Tuning a nanobody against a CdiI immunity protein

The surface this nanobody covers is mostly helix, with a few loop residues, and it mixes aromatic and aliphatic side chains with several acidic ones. It belongs to a CdiI immunity protein domain-containing protein from Nocardioides, and the sequence here may be just one domain. All the structures and binding effects below come from calculation, not experiment.

Target: MTAASEAEWPALWHLMGAYLHQDFDAFGTIDENIDLFVVDSPDLAPALPSEIDRALRALPTEAALEAFVDDLGCQVRAPDNLTYREWLTRIADRVRAATA

Starting nanobody: QVQLVESGGGLVQAGGSLRLSCAASGRTSSIIVMGWFRQAPGKEREFVAAISWNGRLTYYADSVKGRFTISRDNAKNTVYLQMNSLKPEDTAVYYCAAYDPARGPGGGFDPKIYWGQGTQVTVSS

Predicted structure:
């Protein structure tokens, strides 16, 4: 099992632990909180898509992805209509577009 | 560790304006967003508006969009809510809140929301 650490996954660690927390969704939608991460963390955000791509290659199952995301400190779940693989891919695409 | 003090509430006629202030003090260096919530008698507290700590992003509840403006004074750790075109249904206690993704003892995030004591806004018809 890939263990989550800030040293290995710095952009994912900050996004998931600080911006996708249960209490933070009171301040906006998940997409709005991802956009806030991009604006607040210009030194981390450009690396996020590559970190996601690496995690998706390392973790072949939904159960492993869900456990990894939980271990990063994320307190929101993937939307009901998306797998964790699909959700992470959409996050990467959104951040890639915002940092291009 | 963070104290929030609201001011600027009061009684105003429908169609009028008020400006609320929220001054943050204490360990504010890790706050990433501040905002306003409100609670009318017999109702649950509801989101009103929020602004990112760097001021670049603002968010509004649909019920206040176009009438309320949130802003921040970078020098004073103070957030403002300019409320225009006030309606009786805006009557509530308005609470300032700050979200801090603080680090816990293990180095991961242990986020906190700090709340002010509230300021009453009453809009009469």
């Amino acid at each position: 099992m890939t263990a989550a650490s800030e040293a290995e996954w710095p952009a994912l660690w900050h996004l998931m632990g600080a911006y996708l927390h249960q209490d933070f969704d009171a301040f906006g939608t998940i997409d709005e909180n991802i956009d806030l991460f991009v604006v607040d963390s210009p030194d981390l955000a450009p690396a996020l898509p590559s970190e996601i791509d690496r995690a998706l290659r390392a973790l072949p199952t939904e159960a492993a992805l869900e456990a990894f995301v939980d271990d990063l400190g994320c307190q929101v779940r993937a939307p009901d209509n998306l797998t964790y693989r699909e959700w992470l891919t959409r996050i990467a695409d959104r951040v890639r577009a915002a940092t291009a | 560790q963070v104290q929030l003090v609201e001011s600027g509430g009061g009684l105003v006629q429908a169609g009028g304006s008020l400006r609320l202030s929220c001054a943050a003090s204490g360990r504010t260096s890790s706050i990433i967003v501040m905002g306003w919530f409100r609670q009318a008698p017999g109702k649950e507290r509801e989101f009103v508006a929020a602004i990112s700590w760097n001021g670049r992003l603002t968010y509004y509840a649909d019920s206040v969009k176009g009438r309320f403006t949130i802003s921040r004074d970078n020098a004073k750790n103070t957030v403002y809510l300019q409320m225009n075109s006030l309606k009786p249904e805006d009557t509530a206690v308005y609470y300032c809140a700050a979200y801090d993704p603080a680090r816990g003892p293990g180095g991961g995030f242990d986020p906190k929301i700090y709340w002010g004591q509230g300021t009453q806004v009453t809009v009469s018809s």

Numbering runs sequentially along each chain, not by an antibody scheme. Swaps are always in the nanobody, and each variant is compared with the parent sequence, the best design so far.

Q: The starting design has no reliable placement on the target. What comes of N to M at position 54 in CDR2, with F to T at position 109 in CDR3?

A: The pair is predicted to be deleterious. The variant cannot be placed reliably either, so there are no contacts to explain why.

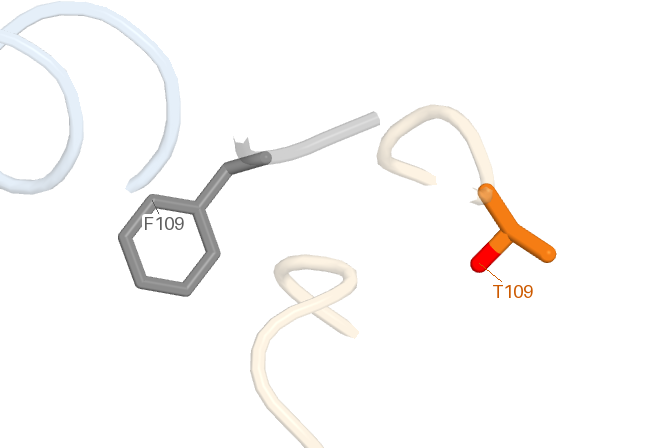
F to T at position 109, with the old binder laid onto the new pose and no target residue near enough to draw; close-ups show old side chains in gray, new ones in orange and target residues in blue. The close-ups each come from a single predicted structure, whose polar contacts are dashed; the text counts only contacts that most of the models share.

Q: What about Y to K at position 59, a CDR2 residue whose contacts are likewise unknown?

A: Computed binding goes up, and this becomes the parent sequence. The nanobody now has a credible placement, with K59 against the target's E32. A positive side chain plausibly suits this acidic neighbor.

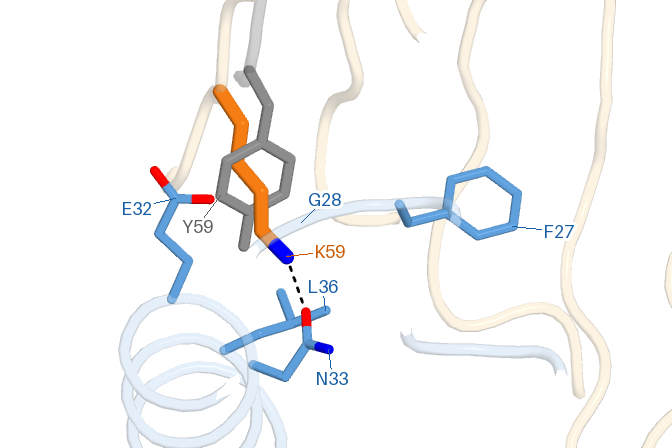
Y to K at position 59, with target F27, G28, E32, N33 and L36.

Q: In CDR3, Y99 hydrogen bonds to the backbone of target A18 and rests against D23, F24 and F27, while P101 meets A18. What do Y to M at position 99 and P to V at position 101 do?

A: They are expected to help, and both are kept. M99 stays against target F24 and F27, and V101 reaches F24 as well as A18. Some contacts elsewhere go, but the nanobody's K59 gains a hydrogen bond to the F27 backbone, and its P111 engages A18 and H21. Flexible methionine may let the loop settle better, though neither swap is tested alone.

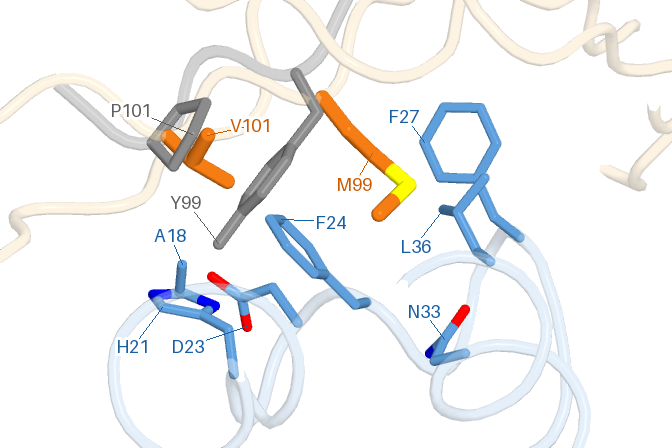
Y to M at position 99 and P to V at position 101, with target residues including A18, F24 and F27.

Q: K59 now forms a salt bridge with target E32 alongside that hydrogen bond, and M99 lies on F24 and F27. How do K to Y at position 59 and M to L at position 99 fare?

A: Computed binding falls sharply. L99 keeps both aromatic partners, but Y59 trades the lysine's bonds for a hydrogen bond to the E32 backbone, and the nanobody's P111 and I113 lose contacts. The missing charge is a likely cause, although leucine may contribute.

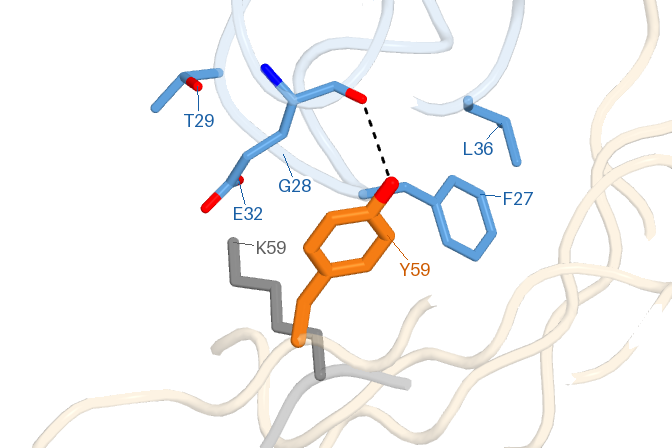
K to Y at position 59, with target F27, G28, T29, E32 and L36.

Q: Suppose K to Y at position 59, the partner of target E32 and F27, comes instead with K to Y at position 112, a CDR3 residue that grazes target F24?

A: This is predicted to be strongly deleterious, and the model no longer places the nanobody with confidence. Sharing the loss of K59 with the previous variant strengthens the case for lysine there.

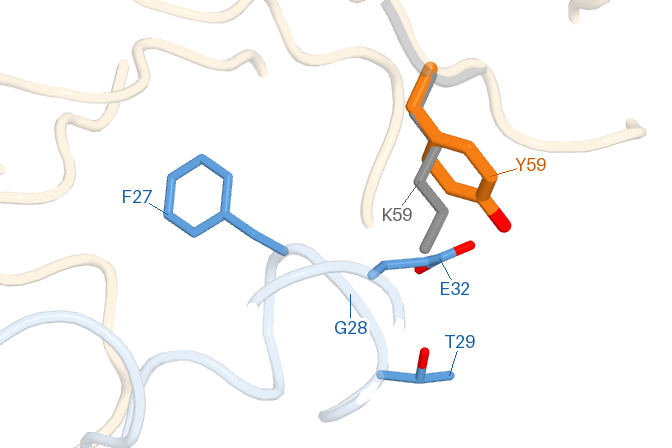
K to Y at position 59, with the variant laid onto the earlier design's pose and target F27, G28, T29 and E32 drawn.

Q: L57 in CDR2 leans on target L36 and V39. What follows from L to E at position 57?

A: The swap is predicted to be neutral, and the parent sequence stays. E57 only skims V39, and a few other contacts disappear, so this hydrophobic contact seems dispensable here.

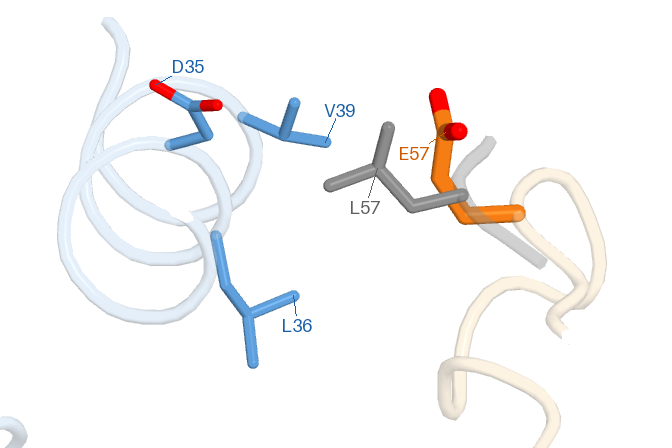
L to E at position 57, with target D35, L36 and V39.

Q: What does K to I at position 112 do, given that the lysine only brushes target F24?

A: It is expected to hurt. Isoleucine touches F24 just as lightly, so the contacts offer no explanation. Losing a positive charge near an acidic target is one possibility.

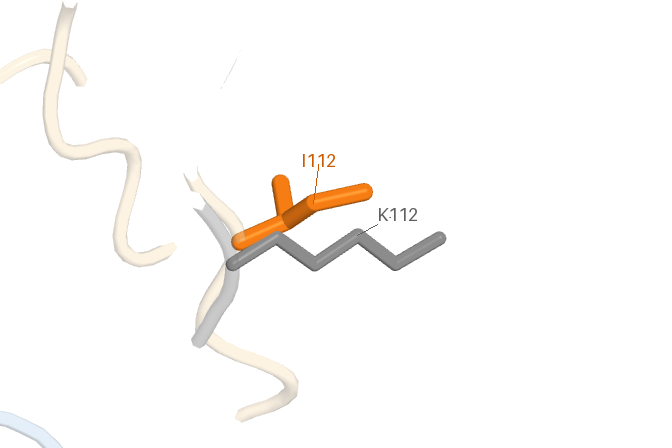
K to I at position 112, with no target residue near enough to draw.

Q: In CDR1, V33 sits against target F27 and L36, and M34 is at the fringe of F27. How about V to M at position 33 with M to V at position 34?

A: Computed binding rises substantially, and both swaps join the parent sequence. Each position keeps the same partners. The longer M33 may fill the hydrophobic space between F27 and L36 better, but V34 could also matter by adjusting the nanobody's core.

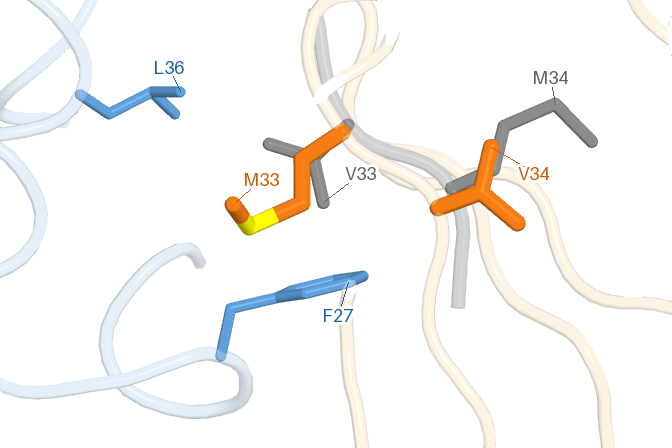
V to M at position 33 and M to V at position 34, with target F27 and L36.

Q: R56 in CDR2 grazes target V39, and A98 in CDR3 grazes F27. What is the effect of R to Q at position 56 with A to V at position 98?

A: Computed binding is about unchanged, and the pair is not adopted. Both new residues remain just as peripheral, which probably explains it.

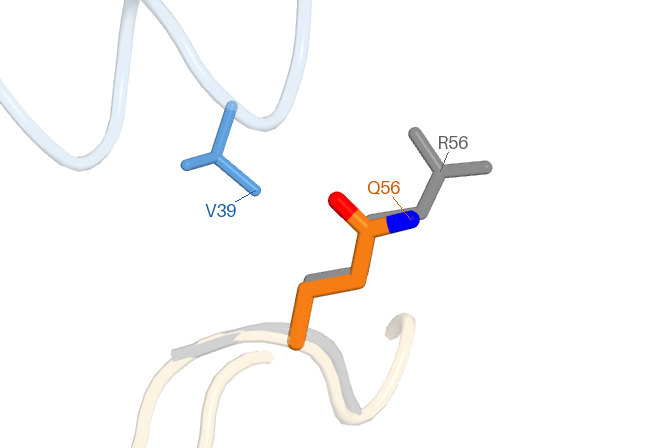
R to Q at position 56, with target V39.

Q: L57 contacts target D35, L36 and V39, while F109 spreads across W13, H14, G17 and A18. What happens with L to R at position 57 and F to L at position 109?

A: Together they are expected to hurt badly. R57 gives up leucine's contacts for a hydrogen bond to the E32 backbone, and L109 reaches only W13 and H14. Leucine probably covers this helix less well than a flat ring, though the arginine may share the blame.

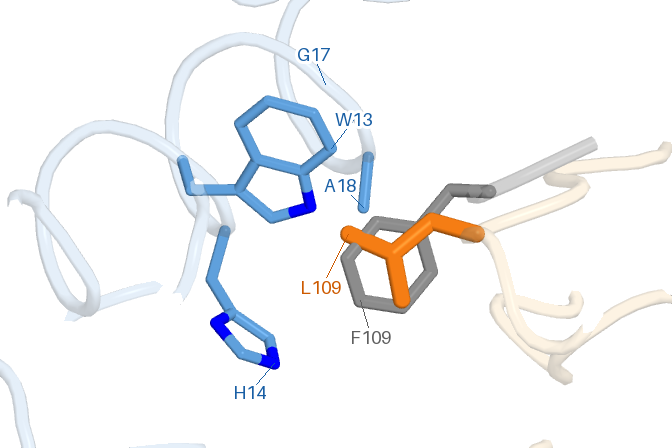
F to L at position 109, with target W13, H14, G17 and A18.

Q: What does A to V at position 98, on the edge of target F27, do alone?

A: It is predicted to be neutral and is set aside. V98 still makes only glancing contact, so its extra bulk seems to add little.

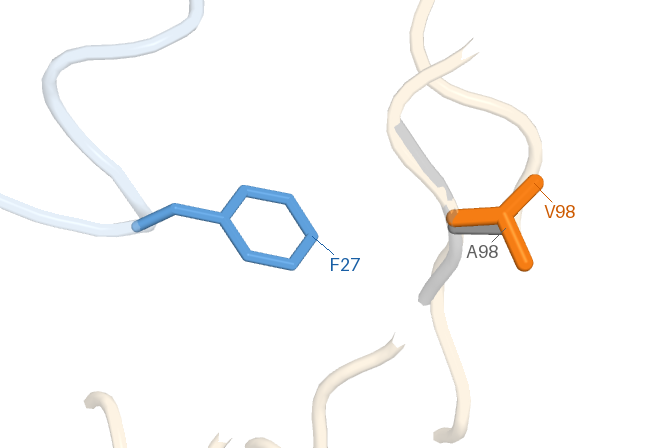
A to V at position 98, with target F27.

Q: Besides A98 skimming target F27, CDR3 offers R103, which forms a salt bridge with target E6. How do A to G at position 98 and R to N at position 103 turn out?

A: Computed binding goes down. G98 stays marginal, and N103 has no lasting contact with the target. The lost salt bridge is a likely reason, though glycine could also loosen the loop.

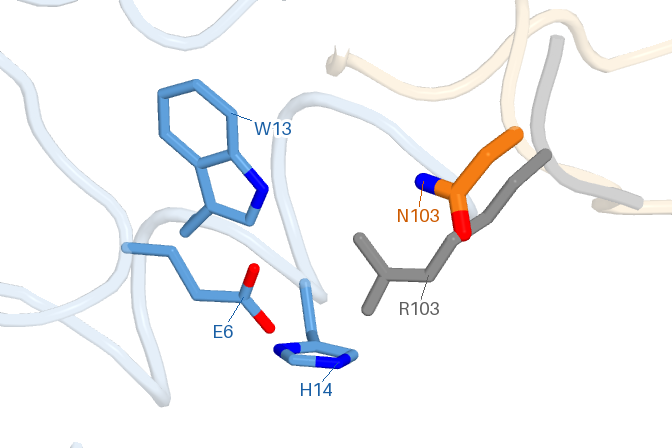
R to N at position 103, with target E6, W13 and H14.

Q: R56 and A98 lightly touch target V39 and F27, and A102 in CDR3 has no stable partner. What if R to Q at position 56 and A to V at position 98 come with A to P at position 102?

A: The combination is predicted to be beneficial, and all three swaps are carried forward. The contacts stay as they were. Since the other two swaps are neutral as a pair, the proline appears to make the difference, perhaps by stiffening CDR3 in a useful shape.

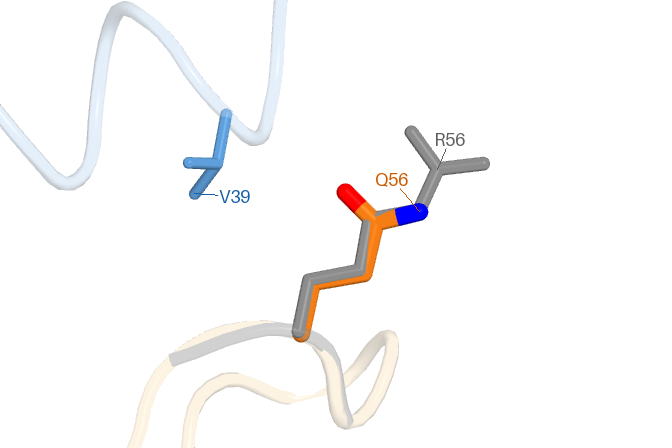
R to Q at position 56, with target V39.

Q: Q56 just reaches target V39. What comes of Q to E at position 56?

A: Computed binding holds about level, so glutamine stays. E56 sits more fully against V39, but the position seems indifferent to charge.

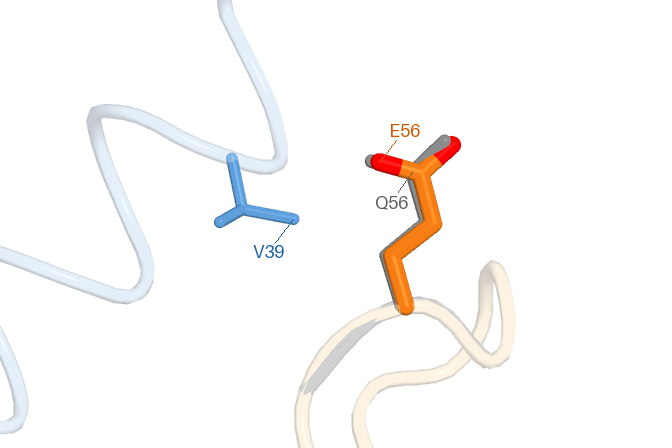
Q to E at position 56, with target V39.

Q: What about F to N at position 109, where the ring covers target W13, H14, G17 and A18?

A: This swap is predicted to be severely deleterious. N109 makes only a hydrogen bond to H14, and the nanobody's R103 loses its salt bridge with E6. A small polar side chain apparently cannot replace the ring's broad contact.

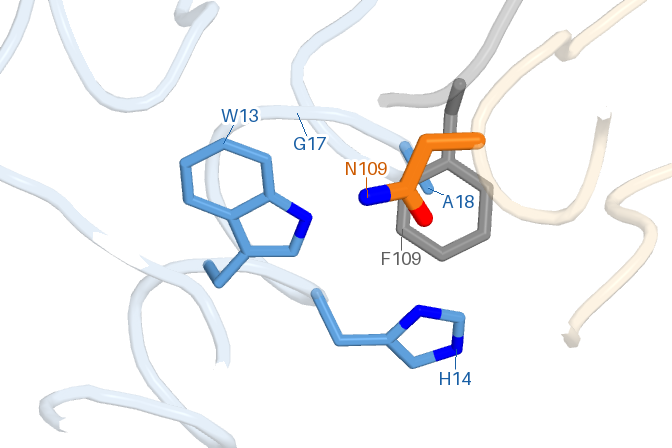
F to N at position 109, with target W13, H14, G17 and A18.

Q: K59 bonds with target E32 and the F27 backbone, and R103 pairs with E6. What do K to Q at position 59 and R to N at position 103 do?

A: Computed binding drops steeply. Q59 merely rests against E32, and N103 finds no steady partner. Removing both salt bridges is the likely cause, and the drop is larger than for the earlier variant with N103, which retains K59.

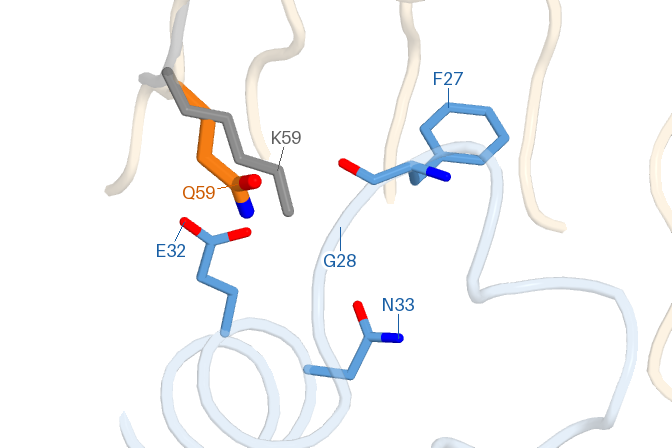
K to Q at position 59, with target F27, G28, E32 and N33.

The best design overall is the variant that introduces P102. It differs from the start by M33, V34, Q56, K59, V98, M99, V101 and P102, is predicted to bind far better, and has a confidently modelled interface.

Final nanobody: QVQLVESGGGLVQAGGSLRLSCAASGRTSSIIMVGWFRQAPGKEREFVAAISWNGQLTKYADSVKGRFTISRDNAKNTVYLQMNSLKPEDTAVYYCAVMDVPRGPGGGFDPKIYWGQGTQVTVSS

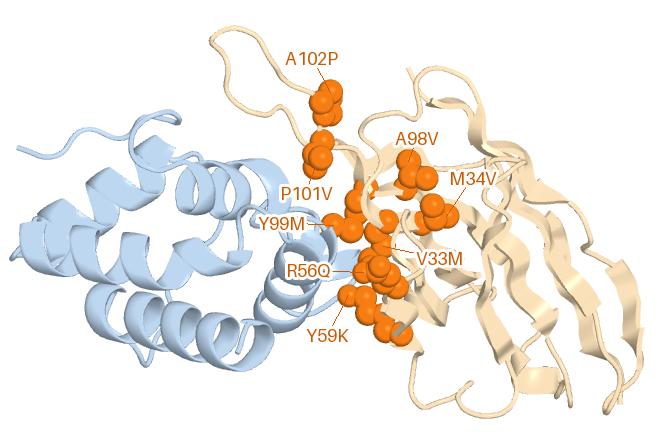
The final complex, with the target in pale blue, the nanobody in pale orange and side chains that differ from the start as orange spheres.

For this target, the predictions favor hydrophobic cover over its F24, F27 and L36. The nanobody supplies this through I32, M33, M99, V101, P111 and I113, along with framework F37 and F47, although the untested positions rest on the model alone. They also favor an aromatic ring at nanobody position 109 over the target's W13 to A18 stretch, lysine at 59 facing target E32, and probably arginine at 103 facing E6. Proline at 102 and lysine at 112 are preferred despite little direct contact.

Position 56 tolerates either charge, 57 accepts glutamate, and 98 takes alanine or valine. The changes to avoid, by these predictions, are removing the positive charges at 59, 103 or 112 and replacing F109 with something smaller or polar.